User: Which surface of the target does this binder cover? The target is a secoisolariciresinol dehydrogenase-like protein from Pentapetalae, possibly just one domain of it, and the binder is a 76-residue minibinder.

Target: MVPAKRGSILFTSSICSVTSGDASHAYTASKHAVIGLTKNLCVELGQYGIRVNCISPFTVATPALLNTMGMKEKKEAEEFMCGIANLKETTLEADDIAEAALYLACDESKYVSGLNLVVDGGYSTTNTAMKEGIKKLIVS

Starting binder: GEKEKKKKKEKRKKMLLAFLKFAIENDLDFAVIVIDKDDDDDEELKELFKEIVEILKSLSDDDDDVAFVQVDFDDD

Co-folded model of the target and the binder:
Amino acid sequence: MVPAKRGSILFTSSICSVTSGDASHAYTASKHAVIGLTKNLCVELGQYGIRVNCISPFTVATPALLNTMGMKEKKEAEEFMCGIANLKETTLEADDIAEAALYLACDESKYVSGLNLVVDGGYSTTNTAMKEGIKKLIVS
Amino acid sequence: GEKEKKKKKEKRKKMLLAFLKFAIENDLDFAVIVIDKDDDDDEELKELFKEIVEILKSLSDDDDDVAFVQVDFDDD
Repeated sequence: MVPAKRGSILFTSSICSVTSGDASHAYTASKHAVIGLTKNLCVELGQYGIRVNCISPFTVATPALLNTMGMKEKKEAEEFMCGIANLKETTLEADDIAEAALYLACDESKYVSGLNLVVDGGYSTTNTAMKEGIKKLIVS
Repeated sequence: GEKEKKKKKEKRKKMLLAFLKFAIENDLDFAVIVIDKDDDDDEELKELFKEIVEILKSLSDDDDDVAFVQVDFDDD
């Protein structure tokens, strides 16, 4: 007989858990593994009333990103990210990810378990190659 | 509901939000464990949490430390 318990476990992953080709093999494999861990723990810990989820965010203009991209100012990184993002007119900030994570960690999400919550403004749902190809056909 | 319990819940949420923001801003992987405080004595869960920590460390050993936080969800 298993005592009833309550809890929530949340892991961070990355958009590299659902997209490919933009990071190292090791990084991509590790982020996919987090999804597997989430699902397996979700099943095991459900008997205790413990939920298990992960969150997979798009990129934020952090100091590490600026350094990696050779950019001096946060605004340069933000402009780059806006250019490749699906959701325009806004930039993903750490607060946006943190609020989504807080939802998963707290009682507001009491029946959500086994979820990989992608926070990317739709980036991973599309491929722009068709759109770009059509643009080339209609260049005047 | 109870004003004092609601106030304690909001304080914990603010603390957790600050941790999450810090971890994300510093490019840290993280694991958040929110449990009922009565669960602190469960030896099986303690062993499982140790295993989870070891797995996450093995996945992040390229230099990224995994930030862990445990939050007691209810102090009543």

Advisor: It covers an exposed strand, target Gly7 to Thr12, and the helices on either side. The binder's first strand pairs with that strand, its first helix lies along target Ala94 to Leu102, and its second follows target Ser30 to Leu45. All structures and binding effects here are computed estimates that only experiments could confirm.

User: Binder Glu47, in the second helix, has no steady target contact. Tell me whether E47K affects binding.

Advisor: It doesn't appear to; predicted binding is about the same. Lys47 finds no partner either, which probably explains why reversing the charge matters so little. The starting design remains the parent, the sequence that mutations are added to.

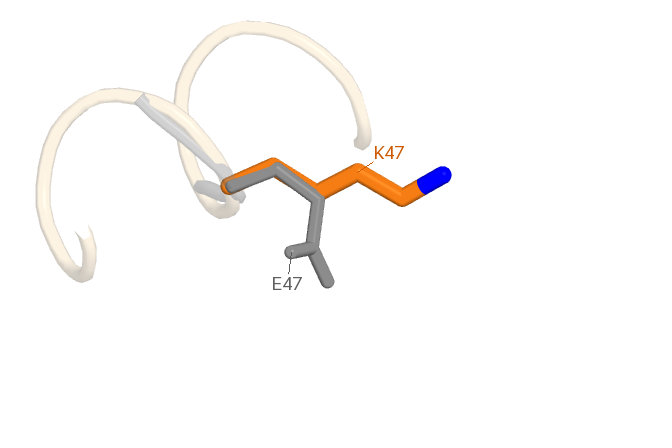
E47K, with no target residue near enough to draw; close-ups show old side chains in gray, new ones in orange and target residues in blue. The close-ups each come from a single predicted structure, whose polar contacts are dashed; the text goes by what most predictions agree on, which may be fewer bonds.

User: Binder Leu16 touches target Leu102, binder Leu20 touches target Ala98, Ala101 and Leu102, and binder Ile33 touches target Ile9. Any binding penalty from L16I+L20F+I33L?

Advisor: None predicted, and no bonus either, so the parent stays. The swaps between leucine and isoleucine keep their partners, while binder Phe20 additionally reaches target Leu10 and Ala105. This nonpolar patch seems to have room for a ring.

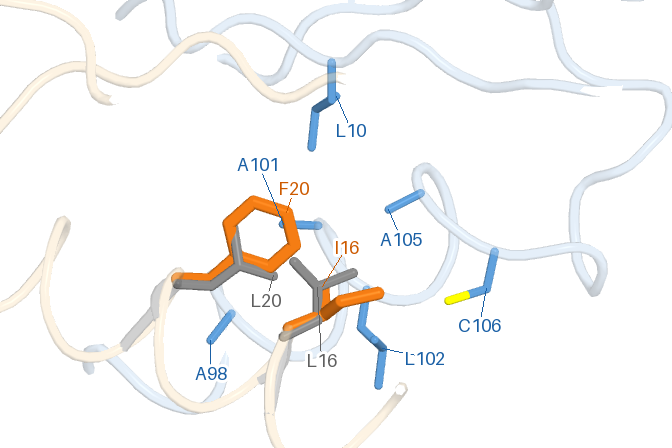
L20F and L16I beside target Leu10, Ala98, Ala101, Leu102 and Ala105.

User: Binder Ile24 rests on target Ala94, Ile97 and Ala98, binder Ile55 on target Leu37, and binder Leu59 on target Ser30 and Ala33. In which direction does I24L+I55W+L59Y push binding?

Advisor: Downward, by prediction. Binder Leu24 and Trp55 keep the old contacts, but Tyr59 loses target Ala33. The aromatic rings may be too bulky between these helices, though no single mutation can be blamed.

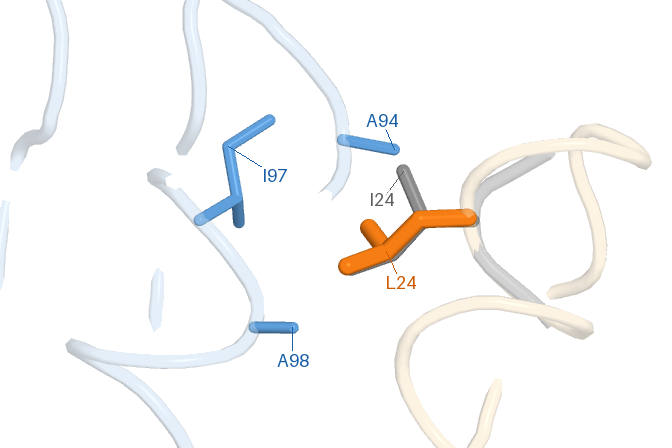
I24L against target Ala94, Ile97 and Ala98.

User: With binder Leu20 still on its nonpolar patch, binder Ala31 touches target Phe11, and binder Leu48 touches target Leu45. Tell me whether L20F+A31R+L48R affects binding.

Advisor: It seems to: predicted binding weakens. Binder Arg31 stays against target Phe11, while binder Arg48 trades target Leu45 for a salt bridge with target Glu44. Binder Phe20 makes the same contacts as in the earlier neutral mutant, so the likelier problem is bringing charged arginines onto a greasy surface.

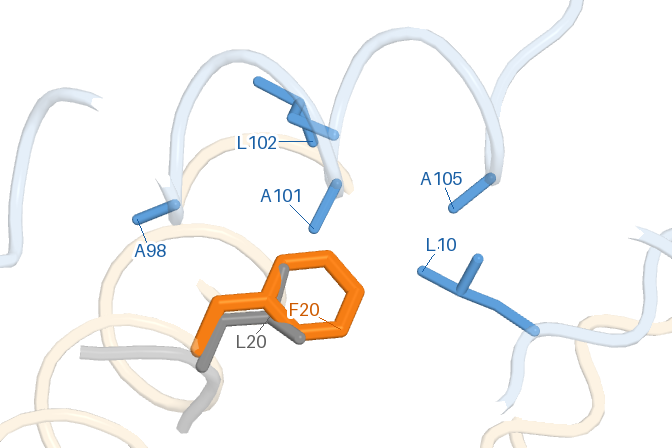
L20F among target Leu10, Ala98, Ala101, Leu102 and Ala105.

User: Binder Asp29 touches target Thr12 and forms a salt bridge with target Lys31, and binder Phe73 leans on target Asp107. Any penalty from changing both along with binder Leu20, in L20N+D29S+F73S?

Advisor: Yes, a predicted penalty. Binder Asn20 loses target Leu102, binder Ser29 keeps only a hydrogen bond to target Lys31, and binder Ser73 has no steady partner. Lost hydrophobic packing and the lost charge pair could both contribute.

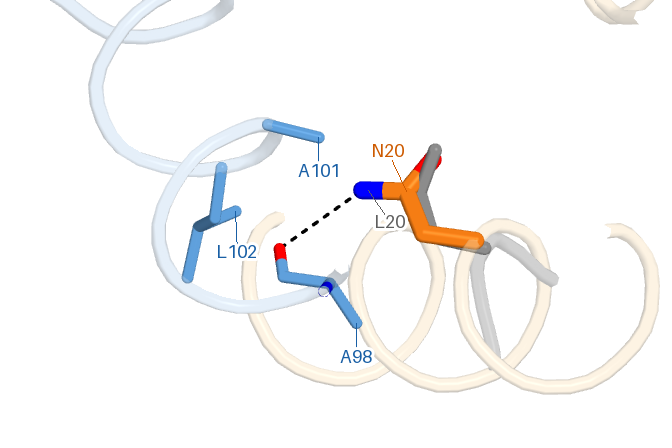
L20N next to target Ala98, Ala101 and Leu102.

User: Binder Ser58, in the second helix, makes no lasting contact with the target. In which direction does S58A push binding?

Advisor: Nowhere; predicted binding stays put, and so does the parent. Alanine generally suits helices, but it doesn't engage the target here either.

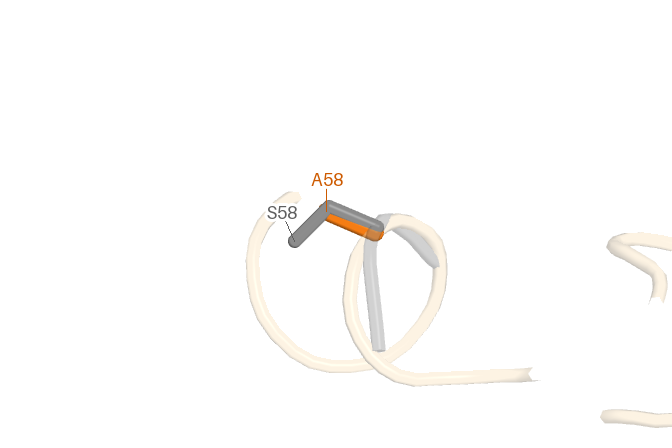
S58A, with no target residue close enough to show.

User: Binder Phe30, on the first strand, packs against target Leu10 and Thr12 and pairs with the latter's backbone. Tell me whether F30K affects binding.

Advisor: It seems to: the modelled binding weakens. Binder Lys30 still hydrogen-bonds to target Thr12, but loses the ring's packing and sits near the likewise positive target Lys31. The strand pairing also slips by one residue. This lone mutation suggests that the site prefers a hydrophobic group to a positive charge.

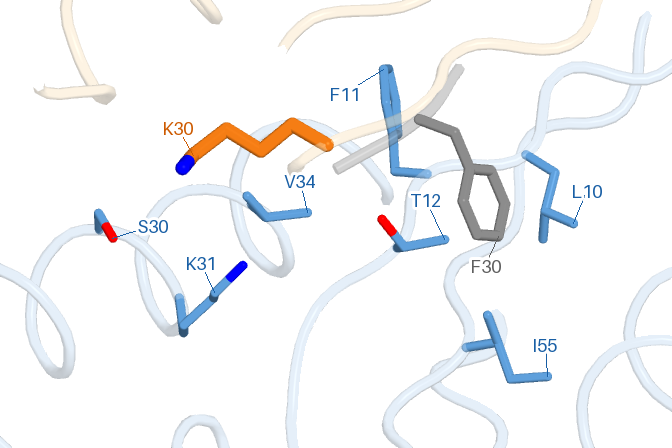
F30K near target Leu10, Thr12 and Lys31.

User: Binder Lys13 touches target Leu102 and Cys106 and forms a salt bridge with target Glu108. Binder Asp27 hydrogen-bonds to target Thr62, and binder Leu59 covers target Ser30 and Ala33. Any penalty from K13I+D27E+L59Y?

Advisor: Yes, a large predicted one. Binder Ile13 retains only target Leu102. Binder Glu27 keeps the hydrogen bond but shifts its packing to target Ala64, and binder Tyr59 keeps leucine's partners. Those changes don't readily explain so large a drop, although L59Y also appeared in an earlier weakened mutant.

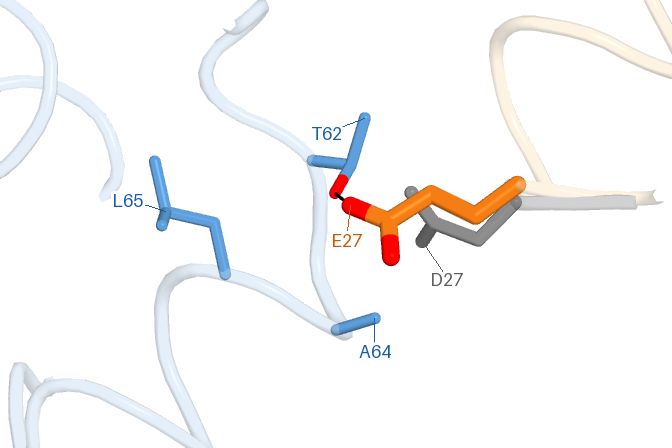
D27E beside target Thr62, Ala64 and Leu65.

User: Binder Lys13 still pairs with target Glu108, binder Ile33 touches target Ile9, and binder Phe73 touches target Asp107. In which direction does K13E+I33L+F73Y push binding?

Advisor: Upward, by prediction, and this mutant becomes the parent. Binder Glu13 keeps its packing but faces a like charge in target Glu108. Binder Leu33 stays on target Ile9, and binder Tyr73 has no steady contact. Elsewhere, binder Phe30 gains target Ile55. The contacts offer no clear explanation, but the old salt bridge appears dispensable.

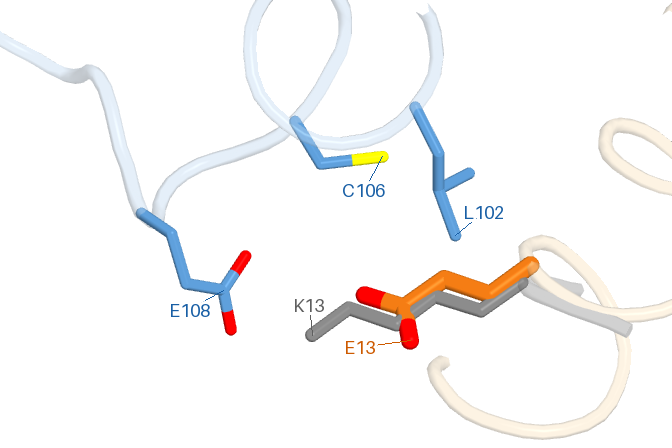
K13E with target Leu102, Cys106 and Glu108.

User: In this parent, binder Leu28 grazes target Thr12, binder Leu45 touches target Ile50, and binder Leu56 touches target Phe11 and Leu37. Tell me whether L28V+L45M+L56Y affects binding.

Advisor: It doesn't appear to; the prediction is about level, so the parent stays. Binder Val28 has no steady contact, and binder Met45 keeps target Ile50. Binder Tyr56 adds target Val34 and a hydrogen bond to the backbone of target Thr12. Losses along the binder's strand may offset those gains.

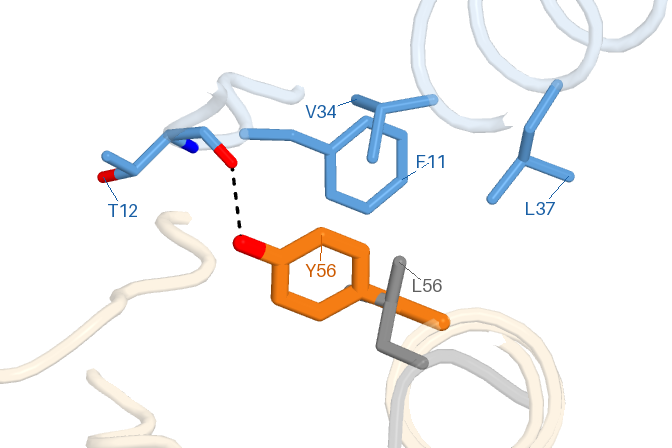
L56Y among target Phe11, Thr12, Val34 and Leu37.

User: Binder Val32 pairs with the backbone of target Leu10, the backbone of binder Asp41 hydrogen-bonds to target Lys5, and binder Asp74 has no steady partner. Any penalty from V32L+D41P+D74S?

Advisor: Yes, a penalty is predicted. Binder Leu32 keeps the pairing and Ser74 remains free, but binder Pro41 only brushes target Lys5. Proline lacks an amide hydrogen and restricts the backbone, so it may disturb this loop, though its effect isn't isolated.

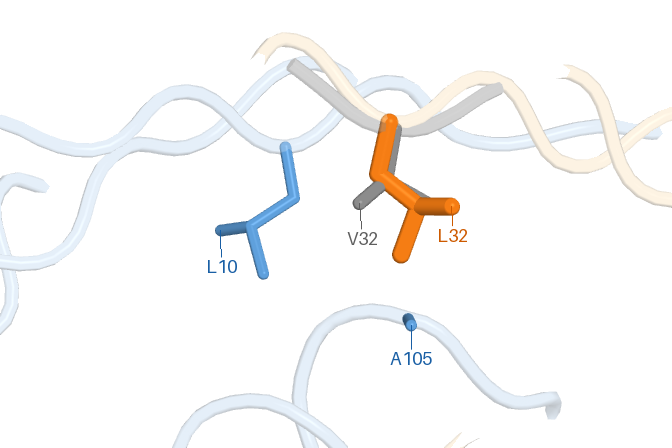
V32L near target Leu10 and Ala105.

User: Binder Phe30 now packs against target Leu10, Thr12 and Ile55, binder Val32 pairs with target Leu10, and the binder's own Ile55 grazes target Leu37. In which direction does F30Y+V32H+I55S push binding?

Advisor: Sharply downward in the prediction. Binder Tyr30 adds a hydrogen bond to target Thr12 but loses target Ile55. Binder His32 loses the backbone pairing, and binder Ser55 has no steady contact. Weakened strand pairing and extra polarity on a hydrophobic face are plausible causes.

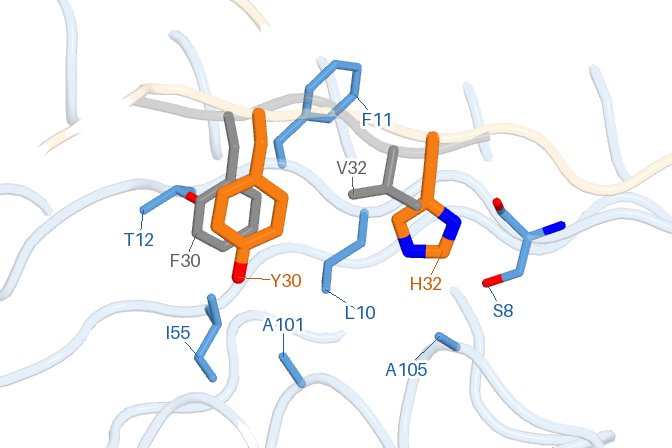
F30Y and V32H near target Ser8, Leu10, Thr12, Ile55 and Ala105.

User: Binder Asp29 has its salt bridge with target Lys31, binder Phe30 has the packing just described, and binder Leu48 touches target Leu45. Tell me whether D29I+F30I+L48F affects binding.

Advisor: It seems to: computed binding weakens. Binder Ile29 cannot form the salt bridge, and binder Ile30 no longer reaches target Leu10 or Ile55. Binder Phe48 adds target Leu41, apparently without making up for them. Being hydrophobic may not be enough at binder position 30.

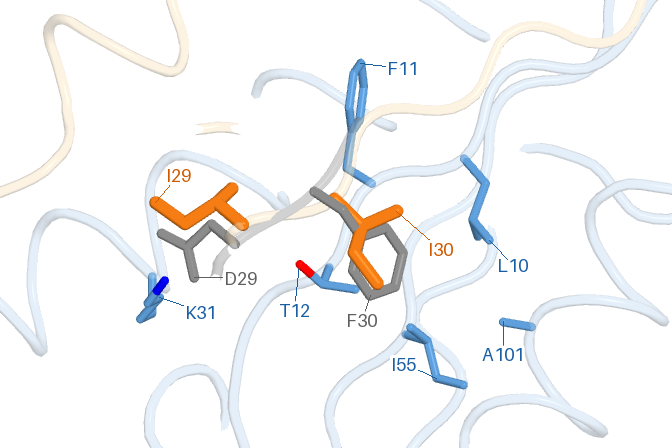
F30I and D29I beside target Leu10, Thr12, Lys31 and Ile55.

User: Binder Leu20 covers target Ala98, Ala101 and Leu102, binder Lys21 forms a salt bridge with target Asp95, and binder Leu45 touches target Ile50. Any penalty from L20A+K21F+L45F?

Advisor: Yes, the models predict one. Binder Ala20 reaches only target Ala98. Binder Phe21 lies against target Ala94 and Asp95 without the salt bridge, and binder Phe45 keeps target Ile50. The first helix probably suffers from losing both bulk and charge pairing.

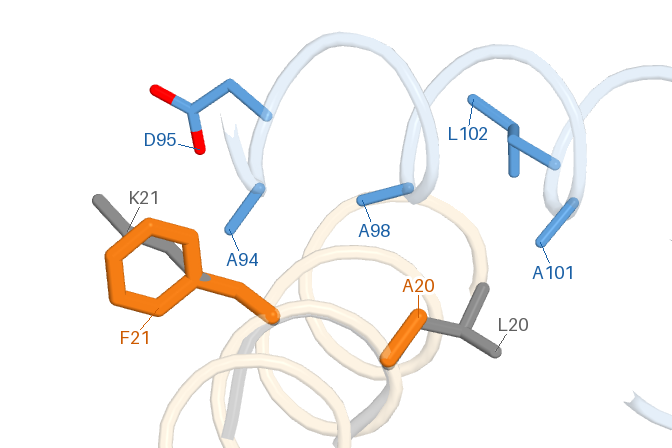
K21F and L20A along target Ala94, Asp95, Ala98, Ala101 and Leu102.

User: Binder Leu20 and Lys21 have those same partners, and binder Asp41 bonds to target Lys5. In which direction does L20Q+K21M+D41A push binding?

Advisor: Far downward, as predicted. Binder Gln20 leaves the nonpolar patch to hydrogen-bond with target Asp95, while binder Met21 and Ala41 have no steady contacts. That fits a need for hydrophobic bulk at binder position 20, though the other losses may share the blame.

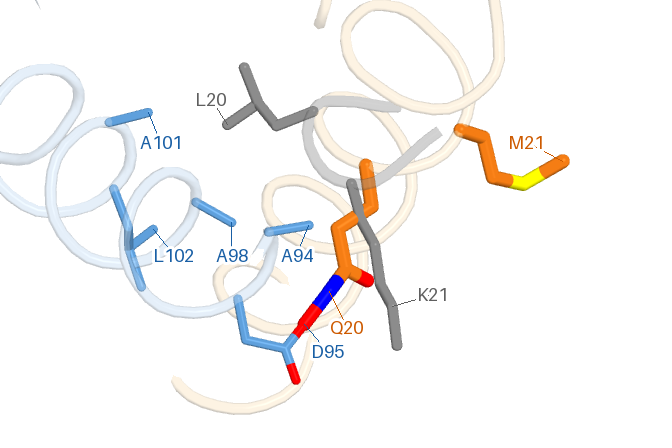
L20Q and K21M near target Asp95, Ala98, Ala101 and Leu102.

User: Binder Ile52, in the second helix, packs against target Phe11 and Leu41. Tell me whether I52L affects binding.

Advisor: It seems to: predicted binding improves, making this the parent. Binder Leu52 has the same partners, so new contacts don't explain the gain. Leucine branches farther from the backbone and favors helices more, which may give a better fit.

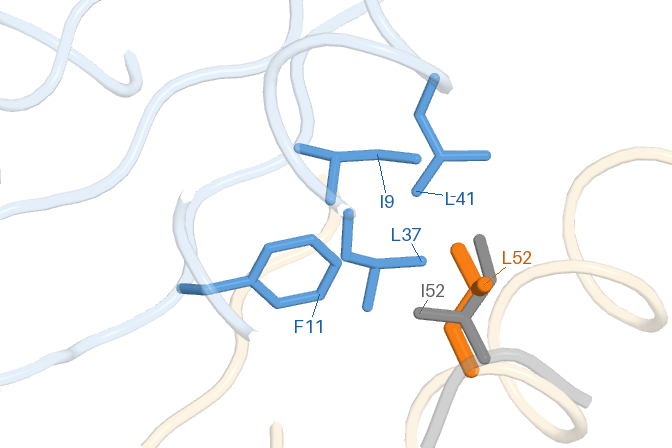
I52L among target Ile9, Phe11, Leu37 and Leu41.

User: Binder Ile16 was tried before, but this parent has Leu16, touching target Leu102. Binder Val32 and Asp36 pair with the backbones of target Leu10 and Arg6, respectively. Any penalty from L16I+V32L+D36L?

Advisor: None; it's a predicted bonus, and the mutations are kept. Binder Ile16 stays on target Leu102, while binder Leu32 and Leu36 exchange backbone pairing for packing against target Phe11 and Ile50. The strand has shifted by one residue, which may let both leucines bury themselves. L16I and V32L each appeared earlier in mutants that didn't improve, so D36L or the combination may be responsible.

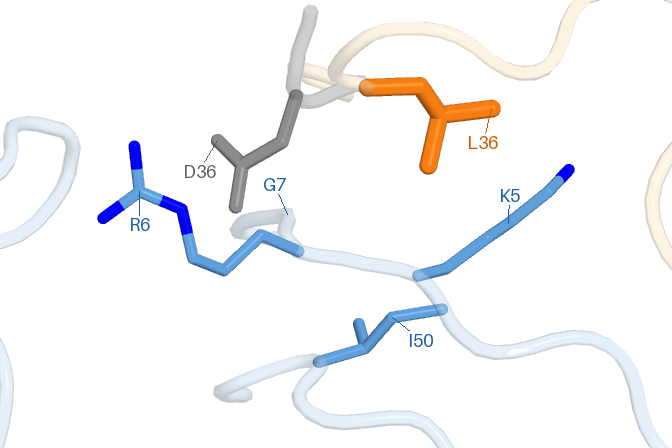
D36L near target Lys5, Arg6, Gly7 and Ile50, with the old binder laid onto the new pose.

User: Which design is best overall?

Advisor: That last mutant, carrying K13E+L16I+V32L+I33L+D36L+I52L+F73Y. It is predicted to bind far better than the start, with a confidently modelled interface.

Final binder: GEKEKKKKKEKREKMILAFLKFAIENDLDFALLVILKDDDDDEELKELFKELVEILKSLSDDDDDVAFVQVDYDDD

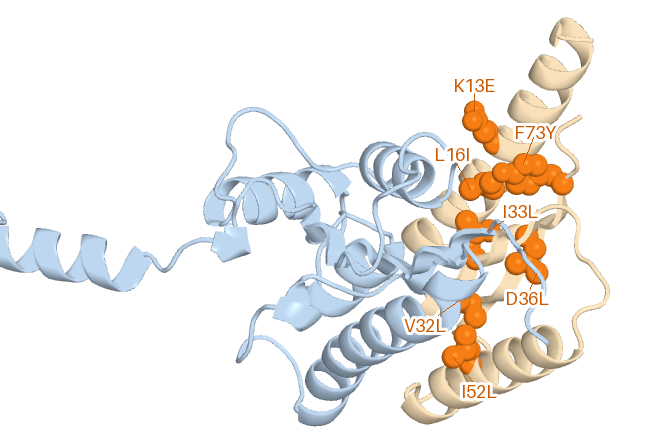
The whole final complex, with the target pale blue, the binder pale orange and side chains that differ from the start as orange spheres.

User: What does this target want from a binder?

Advisor: The predictions favor a paired strand flanked by hydrophobic helices. In the final model, binder Ala31, Leu33, Ile35 and Lys37 pair with the backbones of target Thr12, Leu10, Ser8 and Arg6. Binder Leu32 and Leu36 cover target Phe11 and Ile50, and binder Phe30, never profitably replaced, now rests on target Ser30, Lys31 and Val34.

On the helices, they favor leucine or phenylalanine at binder position 20 over target Ala98 and Ala101, leucine at binder position 52 against target Leu41, and aliphatic side chains at binder positions 48, 55 and 59. At the rim, binder Lys21 against target Asp95 and binder Asp27 against target Thr62 look worth keeping.

They disfavor lysine at binder position 30 and, less certainly because those mutations came in groups, small or polar residues at 20, arginine at 31 or 48, proline at 41 and tyrosine at 59.